The target is the hydrogenase maturation nickel metallochaperone HypA from Eisenbacteria bacterium, possibly just one domain of it.

Target sequence: MDRSDNDAPRARGAPPPCPQPRRVLRTGTYLHTSCPLCRAEIVEGDWIHFRAIAPDGALGDLRLSARFNVFDQESTIALGAGDQVRDLACPRCGVSLLDAKLRCAQCGAAAVRIRVAAVRTELDLLLCSRYGCHWHDVPEEDRQRLVLEQGP

The binder is a minibinder of 82 residues, and its starting design is the first incumbent.

Starting binder sequence: PPPRIWRFLFIVELENRIIVIRIDVDEDDFDEEAVYEILEDLRDVLEENPDLSDVIKEIIEDLKEFFSDFEDLFDEFLEEIQ

The two are predicted to dock like this:
């Protein structure tokens, strides 16, 4: 409620005043990331970790930047850009985080669901499971749970 | 081959709502016209939501860092909306 800087109220009748500061998830924002199922934290340092299963069944770790809109990826299994995985699972509980129905609108690969606490309200993010694809979005149910206005 | 569409997502939490701004960039078609289209869309958002001026400026600064070849176009827009 009380903001310590620039507390003076804005005058009415002039151009509409800017509203109060808001929380913005933007490039570089650190994502406190958890498994949406078991709630365990799946971020370590600057990396979000998944247990990955390659198409040939090899087990490994796939990690994505914990910084929003930073698209760094690394994998202990051999993946080239555009490759799909058989599974991406929570490294703590082992349950698949691939959505059964949702697909990346960019390339059609299965979406991965994670939970982030980088704004006051926790929300899920959808990520593309295809290695090298940078598609991400907010699930429709999270938008419907809150009053939303979308940009372009 | 790597995906050619880049998405920049901005999630703005206001007191009683969340605004999601999606900016999709086609790497193969990204030129000055694409930048003008993004800026025009942002101008439309600002005109409909004058209270988002600071947010739009933050978005432009983020885009400017990523698309440094077009810094002058973003700077021109920032001057226009001041």
């Amino acid at each position: 409620m009380d903001r310590s800087d620039n507390d003076a109220p804005r005058a009415r009748g002039a151009p509409p005043p800017c509203p109060q500061p808001r929380r913005v998830l933007r490039t570089g924002t650190y994502l406190h990331t958890s498994c949406p199922l078991c709630r365990a934290e799946i971020v370590e340092g600057d990396w979000i970790h998944f247990r990955a299963i390659a198409p040939d069944g090899a087990l490994g770790d796939l990690r994505l930047s914990a910084r929003f809109n930073v698209f760094d990826q690394e994998s202990t299994i051999a993946l080239g850009a555009g490759d799909q995985v058989r599974d991406l699972a929570c490294p703590r509980c082992g349950v698949s985080l691939l959505d059964a129905k949702l697909r990346c609108a960019q390339c059609g690969a299965a979406a991965v669901r994670i939970r982030v606490a980088a704004v006051r309200t926790e929300l899920d993010l959808l990520l593309c499971s295809r290695y090298g694809c940078h598609w991400h979005d907010v699930p429709e149910e999270d938008r419907q749970r809150l009053v939303l206005e979308q940009g372009p | 081959p790597p995906p050619r569409i880049w998405r920049f997502l901005f999630i703005v939490e206001l007191e009683n709502r969340i605004i999601v701004i999606r900016i999709d960039v086609d790497e193969d078609d990204f030129d000055e016209e694409a930048v003008y289209e993004i800026l025009e869309d942002l101008r439309d958002v600002l005109e409909e939501n004058p209270d988002l001026s600071d947010v739009i400026k933050e978005i432009i600064e983020d885009l400017k860092e990523f698309f440094s070849d077009f810094e002058d176009l973003f700077d021109e827009f920032l001057e226009e909306i001041q």

Every structure and every effect described here is computed, taken from a structure prediction model's view of the interface, and no experiment has confirmed any of it.

In the event of Ile5Leu plus Ile19Met, affinity for the target will probably stay put. Residue 5 is on the binder's first strand, and Leu keeps the contact with target Gln106 but drops a backbone hydrogen bond to it. On the second strand, Ile19 has no steady contact, while Met19 reaches target Leu146. The small loss and small gain may offset each other. Neither mutation is carried forward.

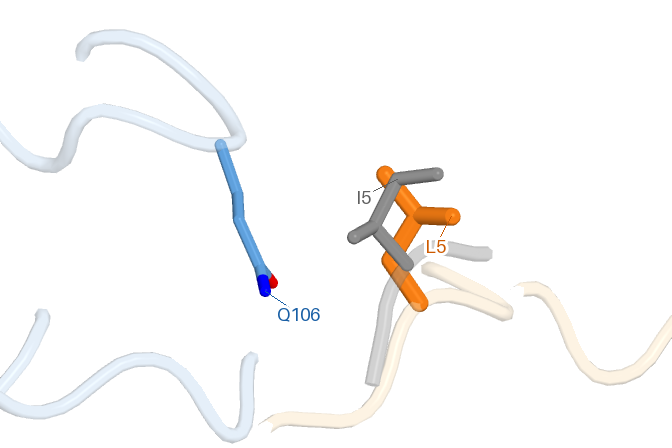
Ile5Leu beside target Gln106, with the old side chain in gray, the new one in orange and the target in blue. Only one of the repeated predictions is pictured each time, with dashes for its possible hydrogen bonds; the text goes by what most predictions agree on, which may be fewer bonds.

With Arg7Thr and Arg22Leu, the binder is expected to bind less tightly. Both arginines form salt bridges with target Asp137, Arg7 from the first strand and Arg22 from the second. Arg7 also hydrogen-bonds to the backbone of His136, and Arg22 sits near the like-charged Arg143. The model gives no confident placement for this variant, so its new contacts can't be read. The likely problem is that an uncharged Thr7 can't pair with Asp137. The incumbent stays.

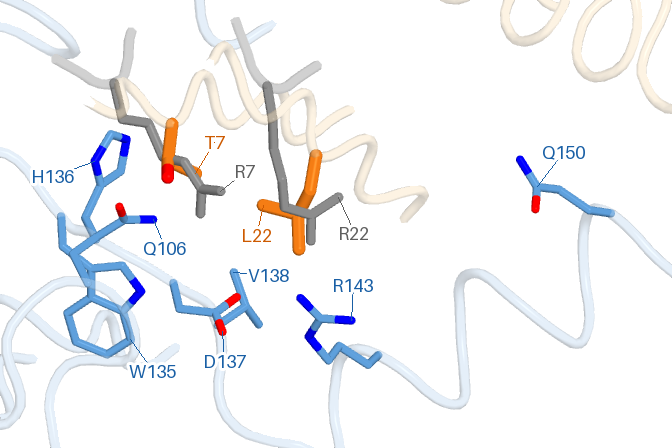
Arg7Thr and Arg22Leu near target His136, Asp137 and Arg143.

For the Leu9Ala, Leu14Phe, Glu15Ala variant, we'd expect binding to be much weaker than the running best's. Leu9, mid-strand, lies against target Phe68, His136 and Asp137, and its backbone bonds to Asn69. Leu14 touches target Arg22, and Glu15 makes a backbone hydrogen bond to Arg120. No reliable pose comes back for the variant. Ala9 is much smaller than Leu and probably fills less of the space beside Phe68, though the three mutations can't be separated. All three are dropped.

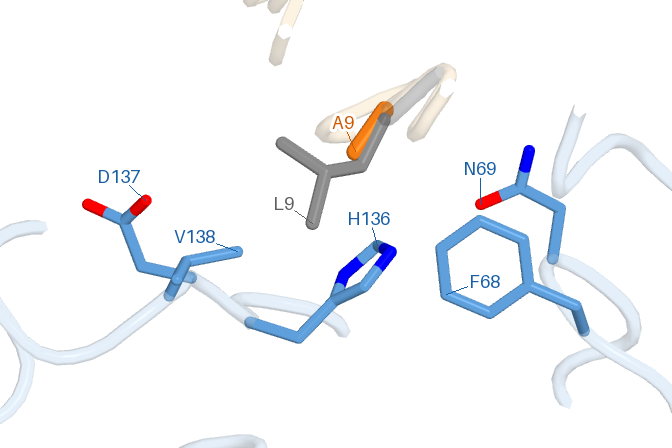
Leu9Ala, laid onto the earlier design's pose, near target Phe68, Asn69, His136 and Asp137.

The way I see it, Trp6Tyr with Asp62Trp is a predicted loss for binding. Trp6 sits on the first strand against target Phe71 and His134. Asp62, on the second helix, uses its side chain to hydrogen-bond to the backbone of Thr27. The variant's interface isn't predicted with confidence. Swapping a small acid for a large aromatic at 62 probably costs that hydrogen bond, but Tyr6 may contribute too. The incumbent is unchanged.

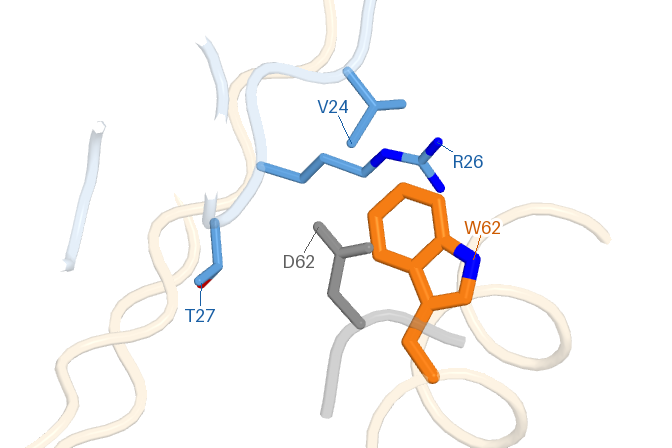
Asp62Trp near target Val24, Arg26 and Thr27.

In the event of Trp6Arg, Phe8Leu and Asp51Gly together, affinity for the target will probably increase. Arg6 still lies against target Phe71 and His134, and Leu8 still covers Asn69. Gly51, in a loop, makes only slight contact near Pro19 and Pro21. Elsewhere, Arg7 gains a backbone hydrogen bond to His136 and Leu14 reaches Pro21, while Val12 loses Val24. These shifts don't show which mutation matters. All three are carried forward in the new incumbent.

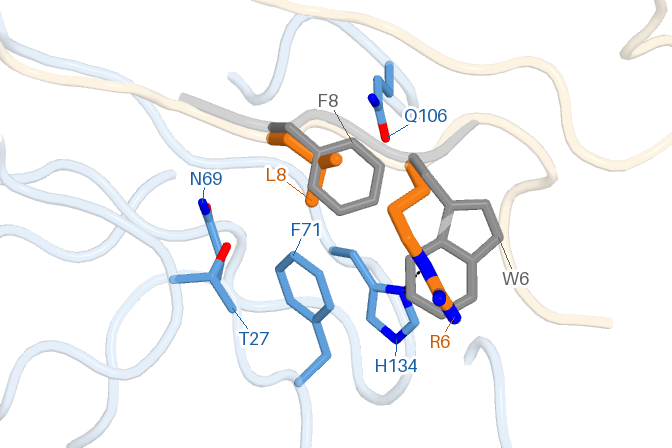
Trp6Arg and Phe8Leu near target Asn69, Phe71 and His134.

With Arg6Gln and Leu9Phe, the binder is expected to bind far less tightly. Position 6 starts from its contacts with target Phe71 and His134, and Leu9 from its place against Phe68, His136 and Asp137. Neither new side chain has a trustworthy pose. Phe is bulkier than Leu, so it may not fit the space Leu9 occupies, but Gln6 changes at the same time. Neither mutation is kept.

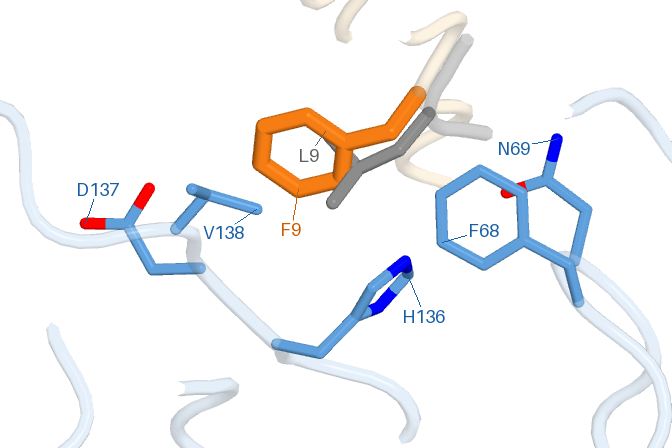
Leu9Phe near target Phe68, Asn69, His136 and Asp137.

For the Leu9Gln, Arg22Asp variant, we'd expect binding to be much weaker than the running best's. Leu9 gives up a nonpolar side chain beside target Phe68, and binder Arg22 gives up its salt bridge with Asp137. The model can't place the result confidently. Asp22 would put a negative charge near the negative Asp137, a probable source of repulsion, though Gln9 may be just as costly. The incumbent holds.

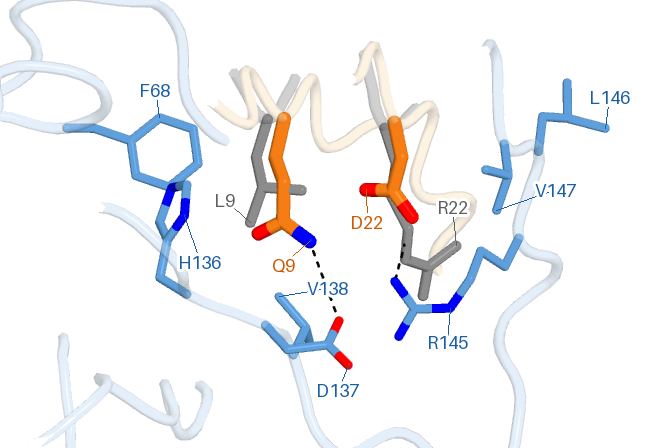
Leu9Gln and Arg22Asp near target Phe68, His136, Asp137 and Arg145.

The way I see it, the trio Pro2Ile, Pro3Met and Ile18Lys is a large predicted loss for binding. The two prolines are in the leading loop, where Pro2 touches target Ala81 and Pro3 touches Cys133. Ile18, on the second strand, only grazes Thr121, Leu123 and Gln144. The variant has no dependable pose. Lys18 brings a charge close to nonpolar Leu123, which may be unfavorable, but the loop changes could matter as well. None of the three is retained.

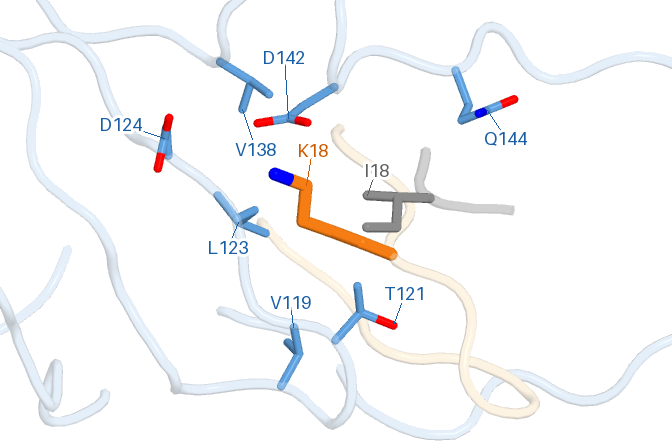
Ile18Lys, laid onto the earlier design's pose, near target Thr121, Leu123 and Gln144.

In the event of Leu8Pro and Phe66Tyr, affinity for the target will probably decrease sharply. Leu8 sits on the first strand against target Asn69, and Phe66 on the second helix touches Thr27. Again there is no confident interface to inspect. Proline has no backbone hydrogen to donate and often disturbs a strand, so Pro8 is the likelier culprit, although Tyr66 isn't tested alone. The incumbent stays.

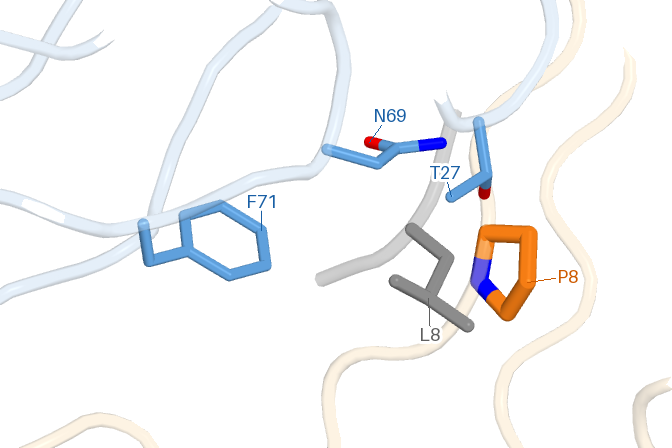
Leu8Pro near target Thr27, Asn69 and Phe71.

With Pro2Leu and Leu9Glu, the binder is expected to bind far less tightly. Pro2 starts against target Ala81, and Leu9 against Phe68, His136 and Asp137. The variant can't be placed reliably. Glu9 would bring a negative charge to a spot shared by nonpolar Phe68 and negative Asp137, which probably suits neither. Leu2 could add to the loss. Both mutations are discarded.

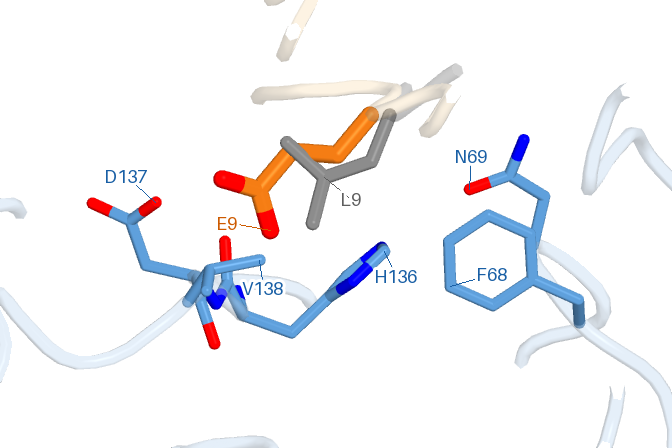
Leu9Glu, laid onto the earlier design's pose, near target Phe68, Asn69, His136 and Asp137.

For the Arg6His, Phe10Tyr variant, we'd expect binding to be weaker than the running best's. This time the pose is readable. His6 keeps target Phe71 but loses His134, and Tyr10 stays against Arg26 just as Phe10 does. Arg7 also loses its backbone hydrogen bond to His136. These are modest changes, and they don't settle which mutation is responsible. The incumbent remains in place.

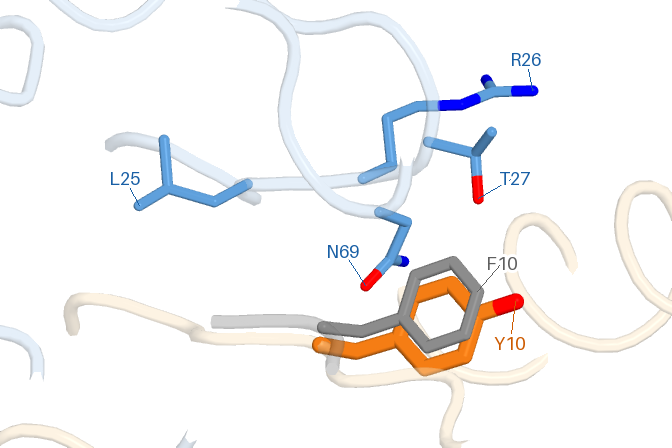
Phe10Tyr near target Leu25, Arg26, Thr27 and Asn69.

The way I see it, Arg6Leu with Leu14Thr is a non-event for predicted binding. Leu6 holds on to target Phe71 and loses His134. At the end of the first strand, Thr14 gives up Pro21 and merely brushes target Arg22, while Val55 on the second helix loses Val24. Nonpolar Leu6 is probably comfortable beside Phe71, which may help balance the losses. The pair isn't carried forward.

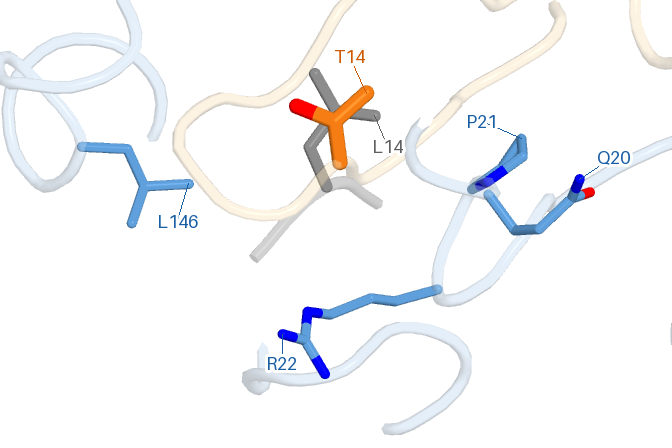
Leu14Thr near target Gln20, Pro21, Arg22 and Leu146.

In the event of Arg7Thr and Val55Tyr, affinity for the target will probably decrease. Thr7 keeps the backbone hydrogen bond to target His136 but loses Trp135, the side-chain bond to the His136 backbone, and the salt bridge with Asp137. Tyr55 trades Pro21 for Arg23 and keeps Val24. Binder Arg22 leaves Asp137 and pairs with Glu149, and Val20 gains Arg145. The lost charge at position 7 is the likeliest reason, but Tyr55 can't be ruled out. The incumbent stands.

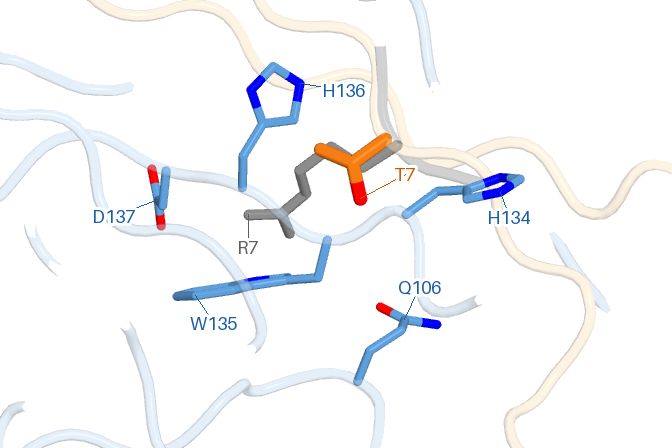
Arg7Thr near target Trp135, His136 and Asp137.

With Arg7Glu and Leu9Met, the binder is expected to bind much less tightly. Arg7 starts with the salt bridge to target Asp137 and bonds to His136, while Leu9 lies against Phe68, His136 and Asp137. No confident pose emerges. Glu7 turns an attraction to Asp137 into a likely repulsion. Met9 is nonpolar like Leu, but its share of the loss is unknown. Neither is kept.

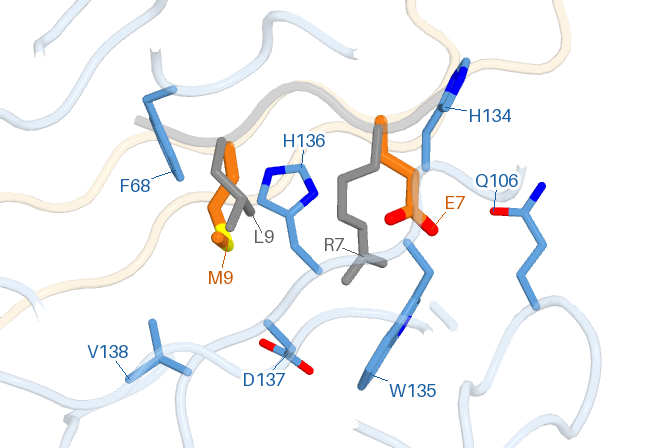
Arg7Glu and Leu9Met near target Phe68, Trp135, His136 and Asp137.

For the Arg7Asn, Glu15Pro variant, we'd expect binding to be weaker than the running best's. Asn7 retains target Trp135 and both hydrogen bonds to His136, yet loses the salt bridge with Asp137. Pro15 loses a salt bridge with target Arg22 and a backbone hydrogen bond to Arg120. Nearby, Glu13 loses its backbone pairing with target Arg22, and Leu14 and Leu52 both leave Pro21. Two lost charge pairs probably explain much of this, without separating the mutations. The incumbent is unchanged.

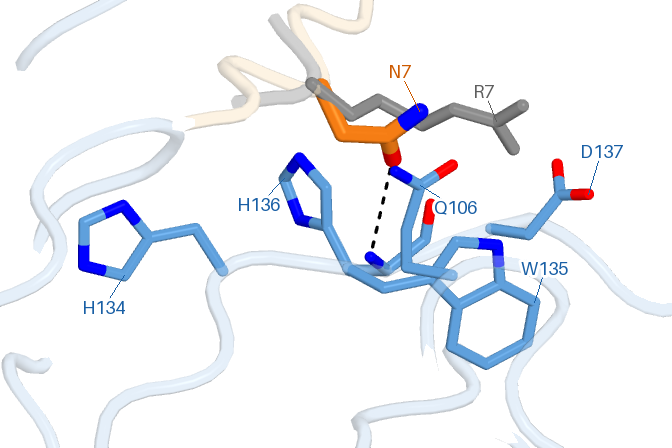
Arg7Asn near target Trp135, His136 and Asp137.

The way I see it, Arg6Gln with Arg22Tyr is a predicted loss for binding. Gln6 keeps target Phe71 but not His134. Tyr22 loses the salt bridge with Asp137, yet hydrogen-bonds to Asp137 and Arg145, touches Val147 and pairs its backbone with Leu146 and Leu148. Leu52 lets go of Pro21. On contacts alone Tyr22 looks well connected, so they don't really explain the result. Both mutations are dropped.

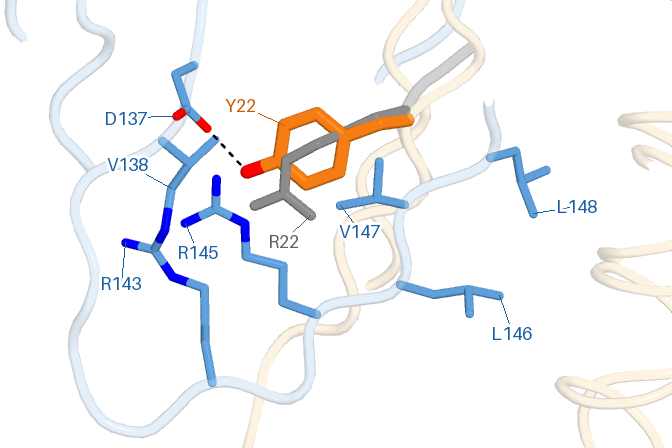
Arg22Tyr near target Asp137, Arg145, Leu146 and Val147.

In the event of Ile18Leu and Asp62Glu, affinity for the target will probably increase. Leu18 settles against target Gln144, with backbone hydrogen bonds to it. Glu62 keeps a hydrogen bond to Thr27, though not the one to its backbone, and adds a salt bridge with Arg23. Ile11 moves its backbone pairing from Leu25 to Val24, Glu13 gains a salt bridge with target Arg22, and Phe10 loses Arg26. The longer acid at 62 probably helps by reaching Arg23, but Leu18 arrives with it. Both are carried forward.

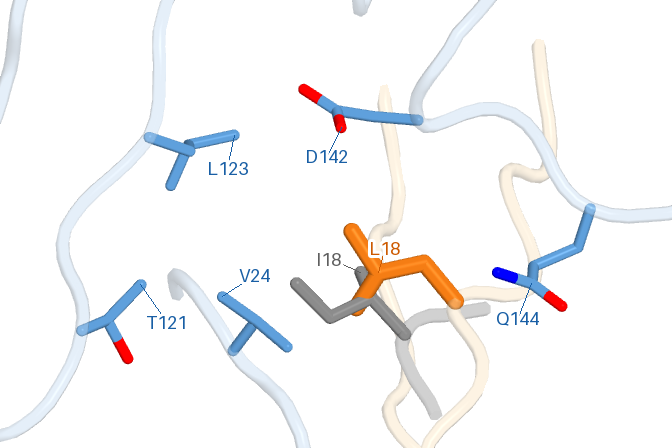
Ile18Leu near target Thr121, Leu123 and Gln144.

With Arg22Pro and Asp41Lys, the binder is expected to bind more tightly. Pro22 gives up a lot: the salt bridge with target Asp137, the backbone pairing with Leu148 and Glu149, and a place near like-charged Arg143. Lys41, on the first helix, loses Asp41's contact with Leu148. The whole pose shifts, bringing Phe10 to Arg23, Asn16 to Leu146 and Leu18 to Arg143, while Ile19 loses Gln144 and Leu146. The contacts don't explain the gain. Losing the clash with Arg143 can't be enough by itself, since Leu22, Asp22 and Tyr22 lose it too. Both mutations join the incumbent.

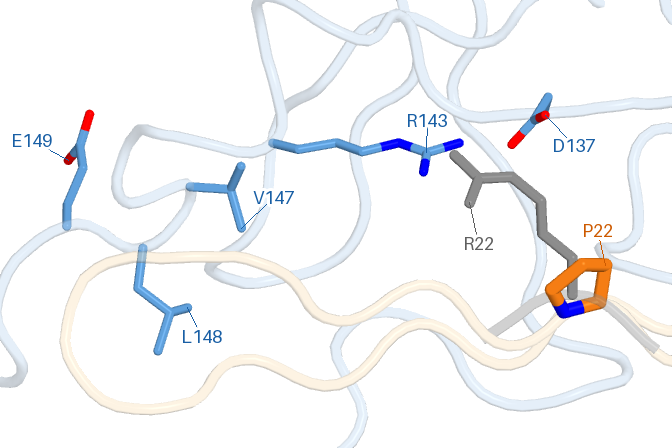
Arg22Pro near target Asp137, Arg143, Leu148 and Glu149.

That incumbent is the overall best, and its predicted binding is far stronger than the starting design's. It carries Trp6Arg, Phe8Leu, Ile18Leu, Arg22Pro, Asp41Lys, Asp51Gly and Asp62Glu.

Final binder sequence: PPPRIRRLLFIVELENRLIVIPIDVDEDDFDEEAVYEILEKLRDVLEENPGLSDVIKEIIEELKEFFSDFEDLFDEFLEEIQ

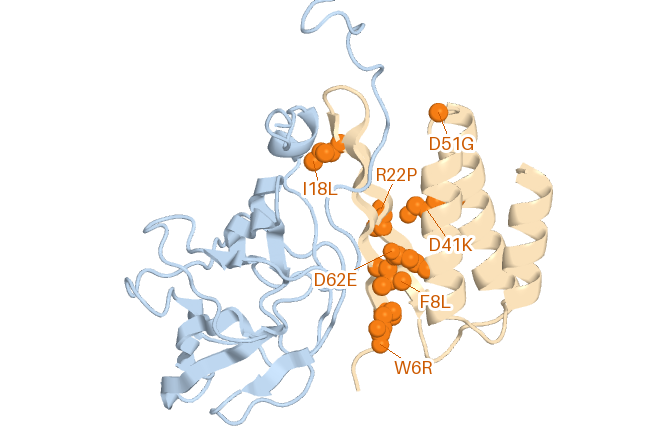
The whole final complex, with the target in pale blue, the binder in pale orange and the side chains that differ from the start as orange spheres.

Taken together, the predictions favor a binder whose first strand carries the center of the interface. Position 9 wants Leu, against target Phe68, His136 and Asp137: Ala, Phe, Gln, Glu and Met all appear in much weaker variants, though never alone. Position 7 wants Arg, to pair with Asp137. Thr, Asn and Glu all come with losses, the largest with Glu, again always alongside other mutations.

Position 6 is more forgiving. Arg serves well beside Phe71 and Leu seems tolerable, while Tyr, His and Gln appear only in weaker variants. At position 8, Leu is favored over Phe as part of a group, and Pro is best avoided.

On the second helix, acids at 58 and 62 suit the target's Arg23 and Arg26, and Glu looks better than Asp at 62, whereas Trp there goes with a loss. On the second strand, Leu is a sensible choice at 18 and Lys a risky one. Pro22 is favored together with Lys41, for reasons the contacts leave open. Above all, avoid negative charge near Asp137 and polar or charged replacements for Leu9.